Client: My target is a HalX domain-containing protein from Haloarchaeobius, possibly just one domain of it: MSRRTPTVLVVAEEELTRERYRSALENSQYDVVATGVPDEVLATAKRASVAAVAGPVGNWAQRTLLQTLTERAPGCALVSLGREHPPTGPHDAHLEAPVAPDDLRATVEHLATRAAYFEQLDAFVAAARRAAGTDPGRLRRLRDEARQLQGSFDSTDFEAAFRLVDAV

The starting design is a 65-residue minibinder: MSEFQRRVEELFERADAKDSRMSPESAERIREYPEALERMFKNPDFDPDDIEFLLDAFSRALKAR

The two are predicted to dock like this:
């Protein structure tokens, strides 16, 4: 039973910026969607595993867009792309411009793996909660896939996959 | 048997300690785990590895820094 191809969203105002980041991800195992239209950003993010967000789009400042995506698309991991490290915010990773293609690919791959783990775990829990029972083979396959995905995780990865908030 | 119950109770206590600081999605998900564990525990056909997997996943999520 194969997983869906993960969707990766690239958000940037300028077309050349979108094409540069799309090209960096082109040899990945992803369905890459690049847009600068706010309504398309929100719609795509709800089904995307990772979004790389470079600067403002329309009237939306980058920080506002990242905050909105966390609230409206909580399953989508966020990469902030910019010239300076942004202030504290809801992003899962940050890459300082100019963004190297290899760094973008590695960051997106790591975050997509977190998202895939979360999806497998969520499917497992949903299946386990059903009163009618579930095919034992399905539960085994879901946990085996999740264990494979978590192979390189540390505690930060598990926390981020669940969107937990640390106490200070 | 009682060891599984103790582990579940311990995880509930840790989750309650974090509840006011979780995202809404995380809080809802954390509350689903006890129900799943209860069904697995009461179903003799569930594989013990499925129970251990879920307990381990939950425990790792709660070990945030």
């Amino acid at each position: 039973m194969s997983r869906r191809t993960p969707t990766v969203l690239v958000v940037a105002e300028e077309e050349l910026t979108r094409e540069r980041y799309r090209s960096a991800l082109e040899n990945s195992q992803y369905d890459v969607v690049a847009t600068g239209v706010p309504d398309e950003v929100l719609a795509t993010a709800k089904r995307a595993s990772v979004a790389a967000v470079a600067g403002p789009v329309g009237n939306w400042a980058q920080r506002t867009l990242l905050q909105t995506l966390t609230e409206r698309a909580p399953g989508c991991a966020l990469v902030s792309l910019g010239r300076e490290h942004p202030p504290t915010g809801p992003h899962d990773a940050h890459l300082e411009a100019p963004v190297a293609p290899d760094d973008l690919r590695a960051t997106v791959e790591h975050l997509a793996t977190r998202a895939a783990y979360f999806e497998q775990l969520d499917a497992f829990v949903a299946a386990a909660r059903r009163a009618a029972g579930t095919d034992p083979g399905r539960l085994r396959r879901l946990r085996d896939e999740a264990r494979q995905l978590q192979g390189s995780f540390d505690s930060t990865d598990f926390e981020a996959a669940f969107r937990l908030v640390d106490a200070v | 048997m009682s060891e599984f119950q103790r582990r579940v109770e311990e995880l509930f206590e840790r989750a309650d300690a974090k509840d006011s600081r979780m995202s809404p999605e995380s809080a809802e998900r954390i509350r689903e785990y006890p129900e799943a564990l209860e069904r697995m525990f009461k179903n003799p056909d569930f594989d013990p590895d499925d129970i251990e997997f879920l307990l381990d996943a939950f425990s790792r999520a709660l070990k945030a820094r």

Where does it sit?

Consultant: On a mostly helical surface, where the target's hydrophobic Leu121, Phe124, Val125, Phe158 and Phe162 are bordered by Arg129, Arg143 and Arg147. The binder meets it mainly with its second and third helices. The structures and the effects of mutations are all computed, not measured. Each design is built on and compared with the best so far, the template.

Client: What comes of changing glutamate 35 to aspartate, aspartate 50 to asparagine and alanine 57 to valine?

Consultant: That design comes out ahead in the prediction and becomes the template. In the binder's third helix, Asn50 trades a salt bridge with the target's Arg143 for a hydrogen bond and stays against Phe124, where a neutral amide may be easier to bury. The binder's shorter Asp35 keeps its salt bridge to target Arg129, while Val57 only grazes the site. No single mutation can take the credit.

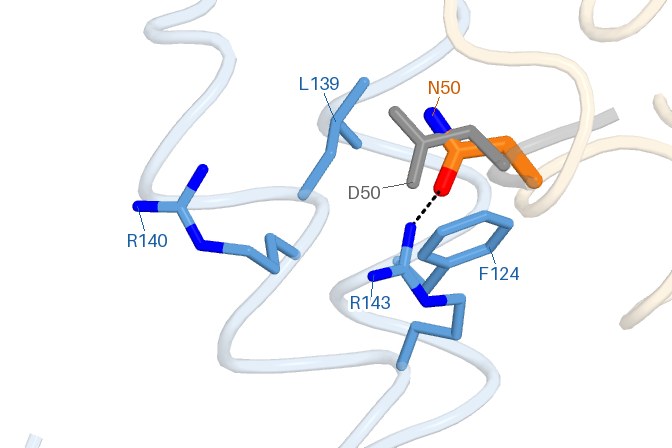
Aspartate 50 to asparagine, with the old side chain gray, the new one orange, and target residues including Phe124 and Arg143 blue. Here and below, any dashes link polar atoms that lie close in one sampled model; a bond that most other predictions lack is treated as absent in the text.

Client: And leucine 11 to glutamate, serine 26 to aspartate and isoleucine 30 to valine?

Consultant: It falls far behind, with no reliable placement on the target. In the template, Leu11 and Ile30 rest on the target's Leu164 and Phe162 respectively, and binder Ser26 skims Phe162. Adding charges and trimming a side chain probably suits these hydrophobic contacts poorly.

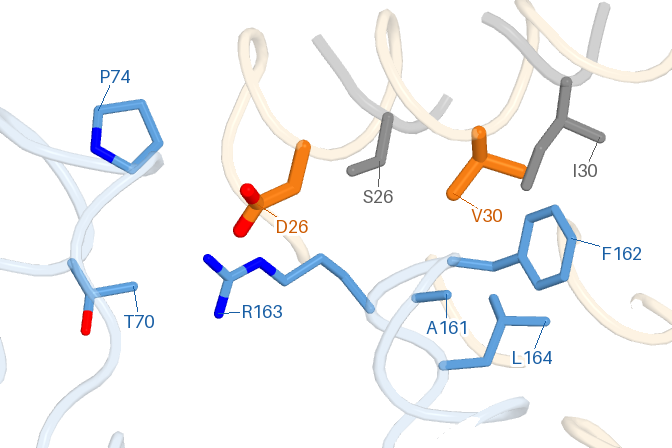
Serine 26 to aspartate and isoleucine 30 to valine, overlaid on the template's pose near target Phe162 and Arg163.

Client: How about arginine 29 to lysine, aspartate 47 to serine and phenylalanine 53 to tyrosine?

Consultant: The prediction puts it far behind and leaves its position uncertain. The template's Arg29 and Asp47 form salt bridges with target Asp122 and Arg143 respectively, and serine cannot supply such a charge. Binder Phe53 nestles among the target's Leu121, Phe124, Arg143, Ala146 and Arg147, where an extra hydroxyl may be hard to accommodate.

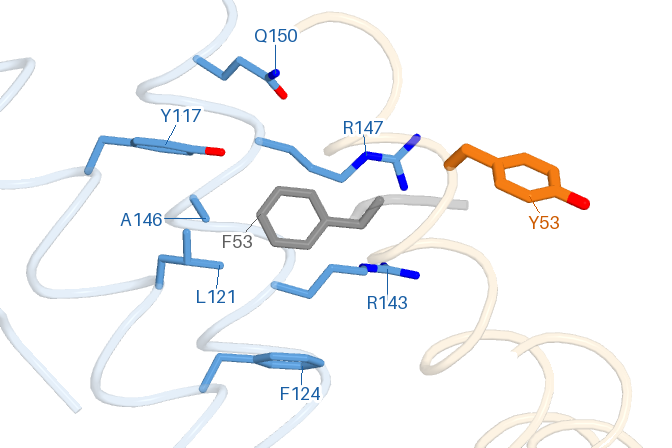
Phenylalanine 53 to tyrosine among target Leu121, Phe124, Ala146 and Arg147.

Client: What about arginine 39 to phenylalanine, leucine 54 to asparagine and alanine 64 to lysine?

Consultant: This comes out far behind, without a convincing complex. The template's Arg39 hydrogen-bonds to the backbone of target Arg129, which a phenyl ring cannot do. Binder Leu54 brushes the target's Leu121, Phe124 and Val125, plausibly poor company for asparagine. Binder Ala64 lies against target Glu159, but any attraction lysine offers there does not rescue the design.

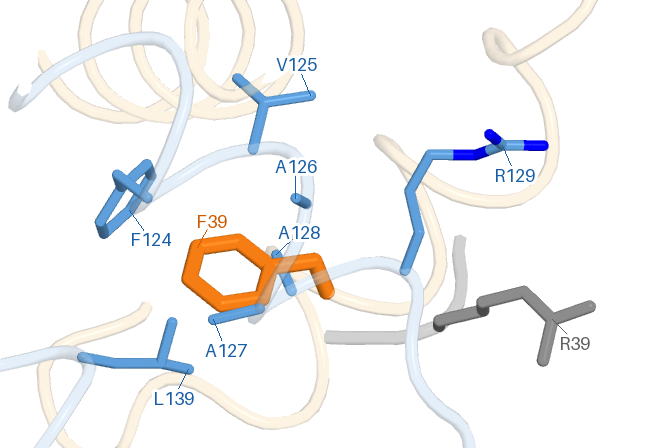
Arginine 39 to phenylalanine, overlaid on the template's pose beside target Ala128 and Arg129.

Client: Glutamate 52 to glycine with arginine 60 to leucine?

Consultant: The pair lands far behind, and no dependable arrangement emerges. Both sit in the binder's third helix, where Glu52 has no lasting target contact and Arg60 leans on the target's Phe158. Glycine may loosen the helix, or leucine may lack arginine's reach across that ring.

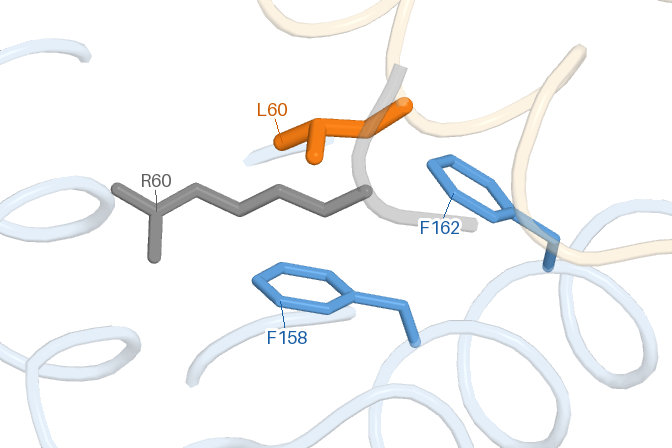
Arginine 60 to leucine near target Phe158 and Phe162.

Client: What happens with aspartate 49 to asparagine, alanine 61 to threonine and alanine 64 to leucine?

Consultant: It comes out far ahead in the prediction, and all three carry into the new template. The binder shifts, with Thr61 against the target's Glu159 and Phe162. Binder Arg29 leaves target Asp122 to lie on Phe162 and hydrogen-bond to the backbone there and at Arg163. Yet the binder's Asn49 loses the salt bridges to target Arg143 and Arg147, and its Leu64 finds no steady partner. The gain may therefore come from the overall reseating.

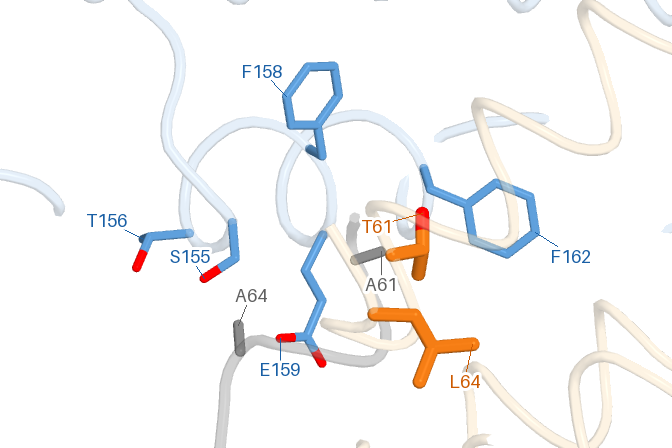
Alanine 61 to threonine and alanine 64 to leucine near target Phe158, Glu159 and Phe162.

Client: And arginine 60 to tyrosine, threonine 61 to phenylalanine and lysine 63 to aspartate?

Consultant: That drops far behind the template. The new rings still meet the target's Phe158 and Phe162, but binder Asp63 loses lysine's contact with target Ser155. The binder also moves: its Glu32 and Asp35 gain salt bridges to target Arg129, while its Arg29 and Ile30 stop packing against Phe162. The added bulk may push the second helix off that ring.

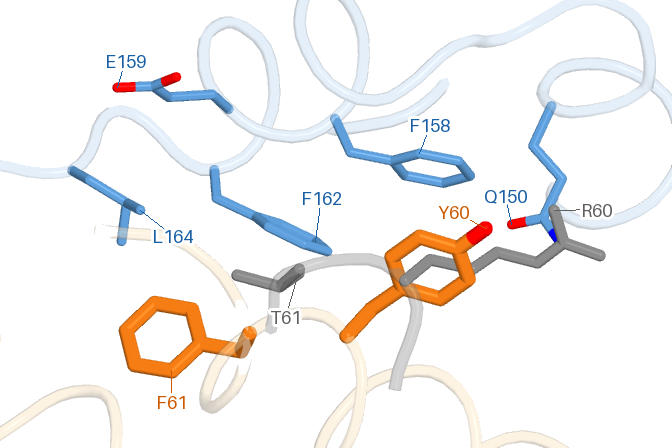
Arginine 60 to tyrosine and threonine 61 to phenylalanine beside target Phe158, Glu159 and Phe162.

Client: How do isoleucine 30 to glutamate, tyrosine 33 to phenylalanine and arginine 60 to glutamine fare?

Consultant: They come out far behind, with no trustworthy fit. The template's Ile30 and Tyr33 both touch target Phe162, with Tyr33 also reaching Val125 and Val168. A charge beside that ring looks costly, though losing the tyrosine hydroxyl or binder Arg60's contact with target Phe158 could matter too.

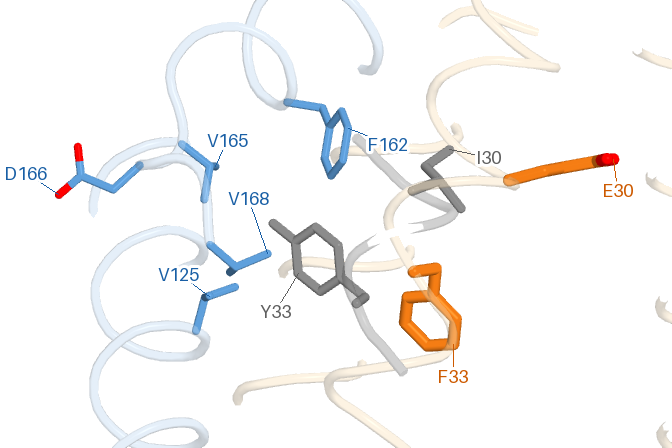
Tyrosine 33 to phenylalanine and isoleucine 30 to glutamate, overlaid on the template's pose near target Val125, Phe162 and Val168.

Client: Phenylalanine 53 to glutamate and phenylalanine 58 to isoleucine?

Consultant: Far behind in the prediction, and the binder finds no definite seat. Glutamate puts a charge where binder Phe53 covers the target's Leu121 and Phe124, probably a poor trade even with arginines nearby. Isoleucine removes the ring that binder Phe58 sets against target Phe162.

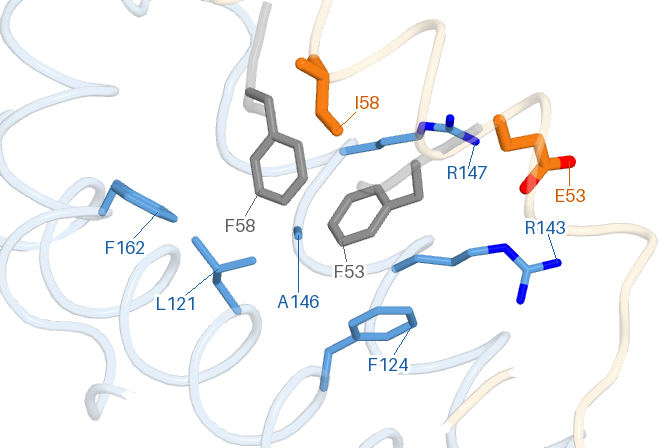
Phenylalanine 53 to glutamate and phenylalanine 58 to isoleucine, overlaid on the template's pose near target Leu121, Phe124 and Phe162.

Client: What of glutamate 32 to tyrosine, alanine 36 to valine and leucine 54 to glutamate?

Consultant: The design trails far behind, its placement unresolved. Leu54 in this template presses on target Phe124, so glutamate would likely bury a charge. The binder's Ala36 sits against target Val168 and its Glu32 grazes the same residue, so bulkier replacements might also crowd it.

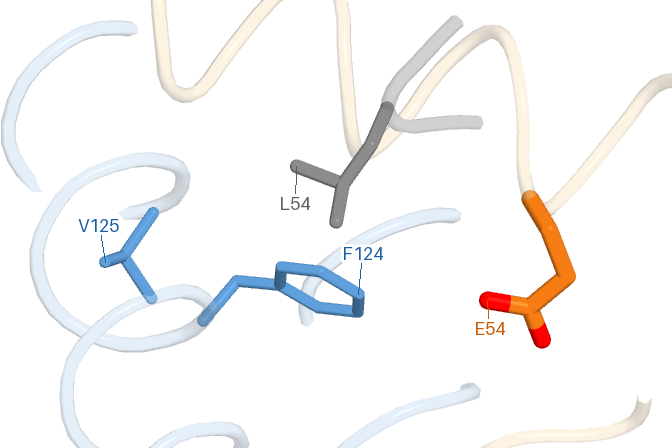
Leucine 54 to glutamate, overlaid on the template's pose beside target Phe124 and Val125.

Client: And serine 23 to aspartate, tyrosine 33 to phenylalanine and arginine 60 to aspartate?

Consultant: These leave it far behind, lacking a clear binding position. Binder Ser23 lies near target Glu159 and binder Arg60 on the adjacent Phe158, so the new acids may be repelled. The binder's Tyr33 again loses its hydroxyl, but that cost cannot be separated from the others.

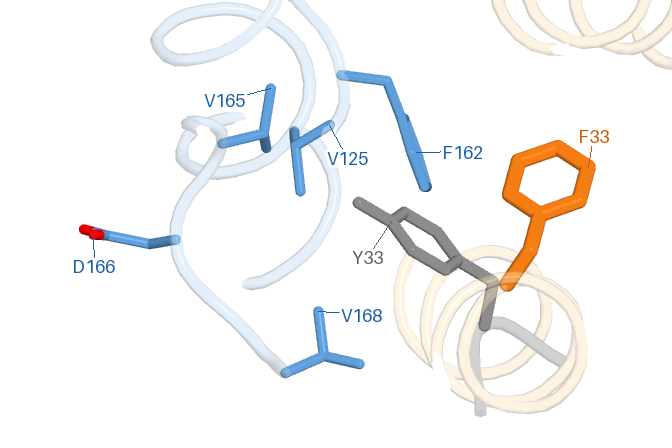
Tyrosine 33 to phenylalanine, overlaid on the template's pose near target Val125, Phe162 and Val168.

Client: What about leucine 37 to arginine, glutamate 52 to asparagine and phenylalanine 58 to methionine?

Consultant: It comes out far behind, with no settled complex. Binder Leu37 rests against the target's Ala128 and Arg129, so arginine could bring like charges together. Methionine may cover target Phe162 less well than a ring does, while binder Glu52 has only a glancing contact with target Arg147 to lose.

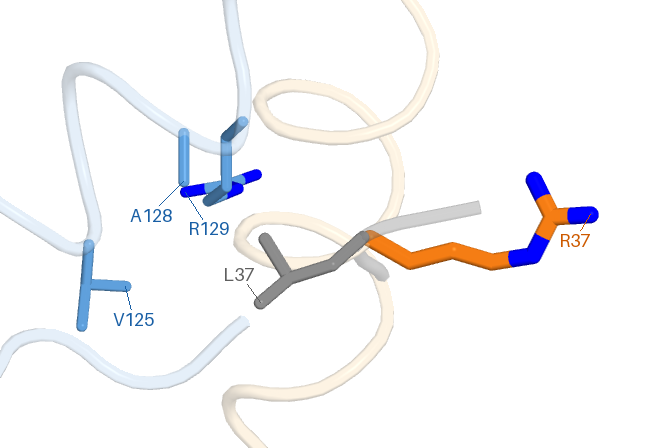
Leucine 37 to arginine, overlaid on the template's pose beside target Val125, Ala128 and Arg129.

Client: Arginine 29 to lysine with aspartate 47 to glutamate?

Consultant: The prediction has it about level, so the template stays. Like arginine, binder Lys29 lies on target Phe162 and hydrogen-bonds to the backbone of Phe162, Arg163 and Val165. In the binder's loop, Glu47 keeps the salt bridge to target Arg143 and adds one to Arg140, without evident benefit. Both charge-preserving swaps appear tolerated.

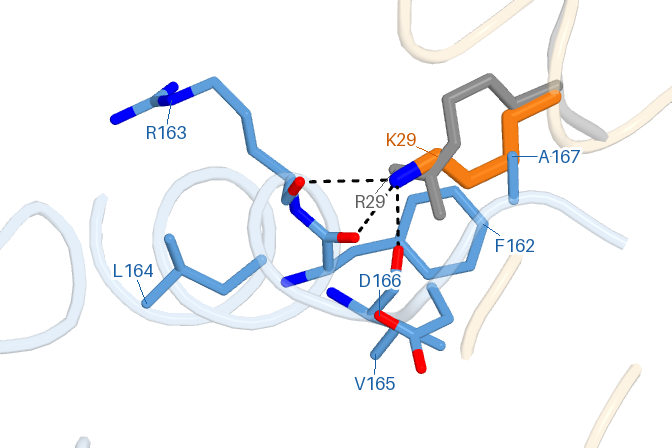
Arginine 29 to lysine beside target Phe162, Arg163 and Val165.

Client: And aspartate 47 to glutamate, glutamate 52 to proline and aspartate 56 to asparagine?

Consultant: That combination falls far behind and cannot be placed reliably. Since binder Glu47 is tolerated in the previous design, suspicion falls on the others. The template's Glu52 and Asp56 only skim target Arg147 and Gln150, so contacts explain little. Proline may well disrupt the third helix.

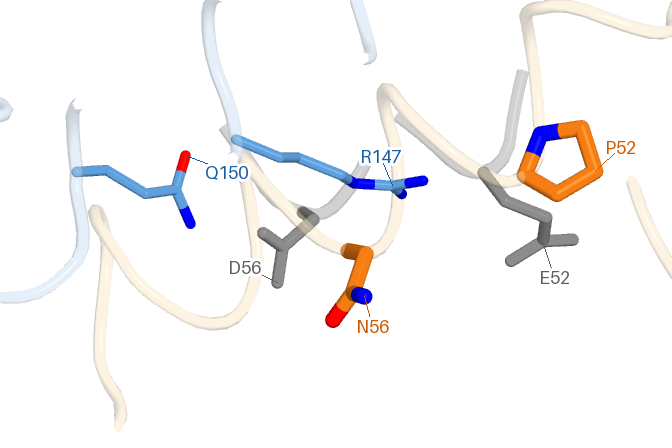
Aspartate 56 to asparagine and glutamate 52 to proline, overlaid on the template's pose near target Arg147 and Gln150.

Client: How about serine 26 to valine and asparagine 43 to isoleucine?

Consultant: They put the design far behind, with its docking in doubt. The binder's loop residue Asn43 hydrogen-bonds to the backbone of target Ala131, which isoleucine's side chain cannot do. Binder Ser26 sits against target Phe162, where branched valine may not fit.

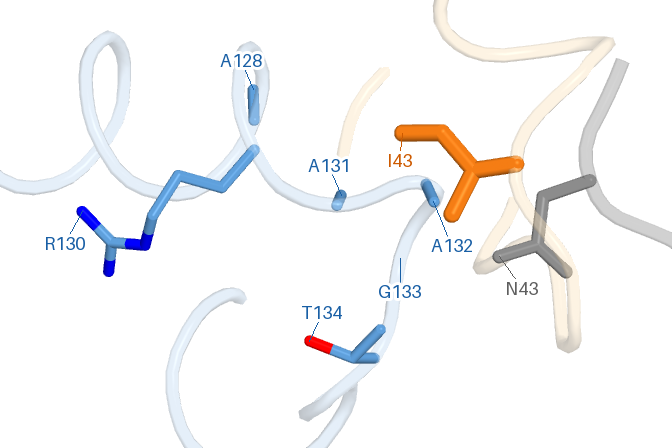
Asparagine 43 to isoleucine, overlaid on the template's pose near target Ala131 and Ala132.

Client: What about arginine 39 to glycine and asparagine 49 to aspartate?

Consultant: This comes out ahead in the prediction and becomes the template. Where Asn49 hardly reaches the target, the restored aspartate regains salt bridges to its Arg143 and Arg147. Binder position 39 makes only marginal contact before and after, and binder Arg29 adds a hydrogen bond to the backbone of target Asp166. Charge pairing is a plausible cause, though glycine may contribute.

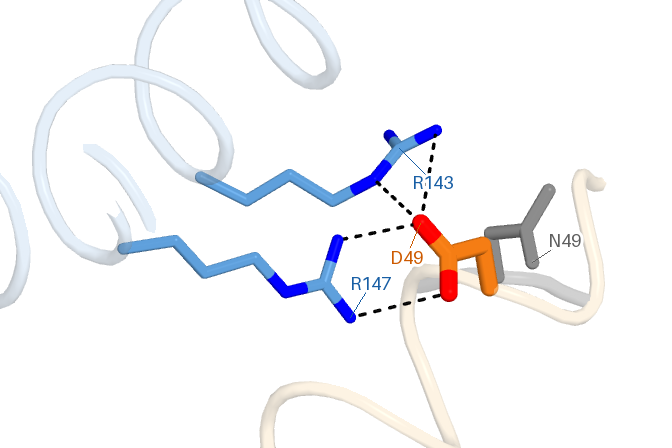
Asparagine 49 to aspartate beside target Arg143 and Arg147.

Client: Which design is best overall?

Consultant: That one, far ahead of the start in the prediction: MSEFQRRVEELFERADAKDSRMSPESAERIREYPDALEGMFKNPDFDPDNIEFLLDVFSRTLKLR

It carries Asp35, Gly39, Asn50, Val57, Thr61 and Leu64, and its interface is confidently modelled.

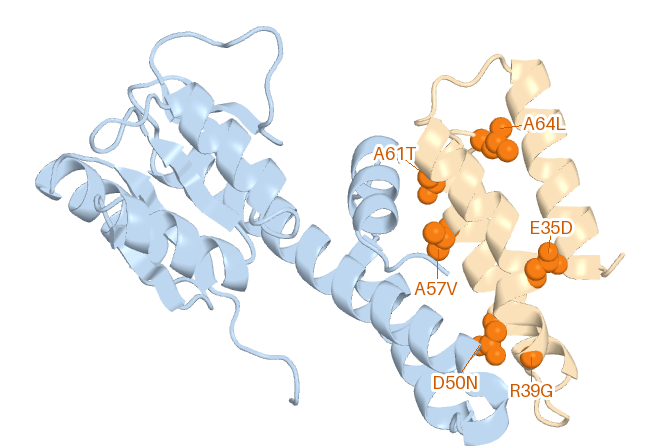
The final complex, with the target pale blue, the binder pale orange and side chains differing from the start as orange spheres.

Client: So what does this target want from a binder?

Consultant: The predictions favor covering two hydrophobic patches. The binder's aromatic Phe53 and aliphatic Leu54 and Val57 cover the target's Leu121 and Phe124. The binder's small Ser26 and hydrophobic Ile30, Tyr33 and Phe58 surround target Phe162, while its Arg60 and compact Thr61 meet target Phe158 and Glu159.

At the edges, they favor acids at binder positions 47 and 49 facing the target's arginines, asparagines at 43 and 50 for hydrogen bonds, and arginine or lysine at 29 to reach the target's backbone.

They disfavor designs that put charged or polar groups at binder positions 30, 37, 53 or 54, replace Arg60, or place glycine or proline at 52 in the third helix. Because the mutations come in groups, each of these preferences remains an inference.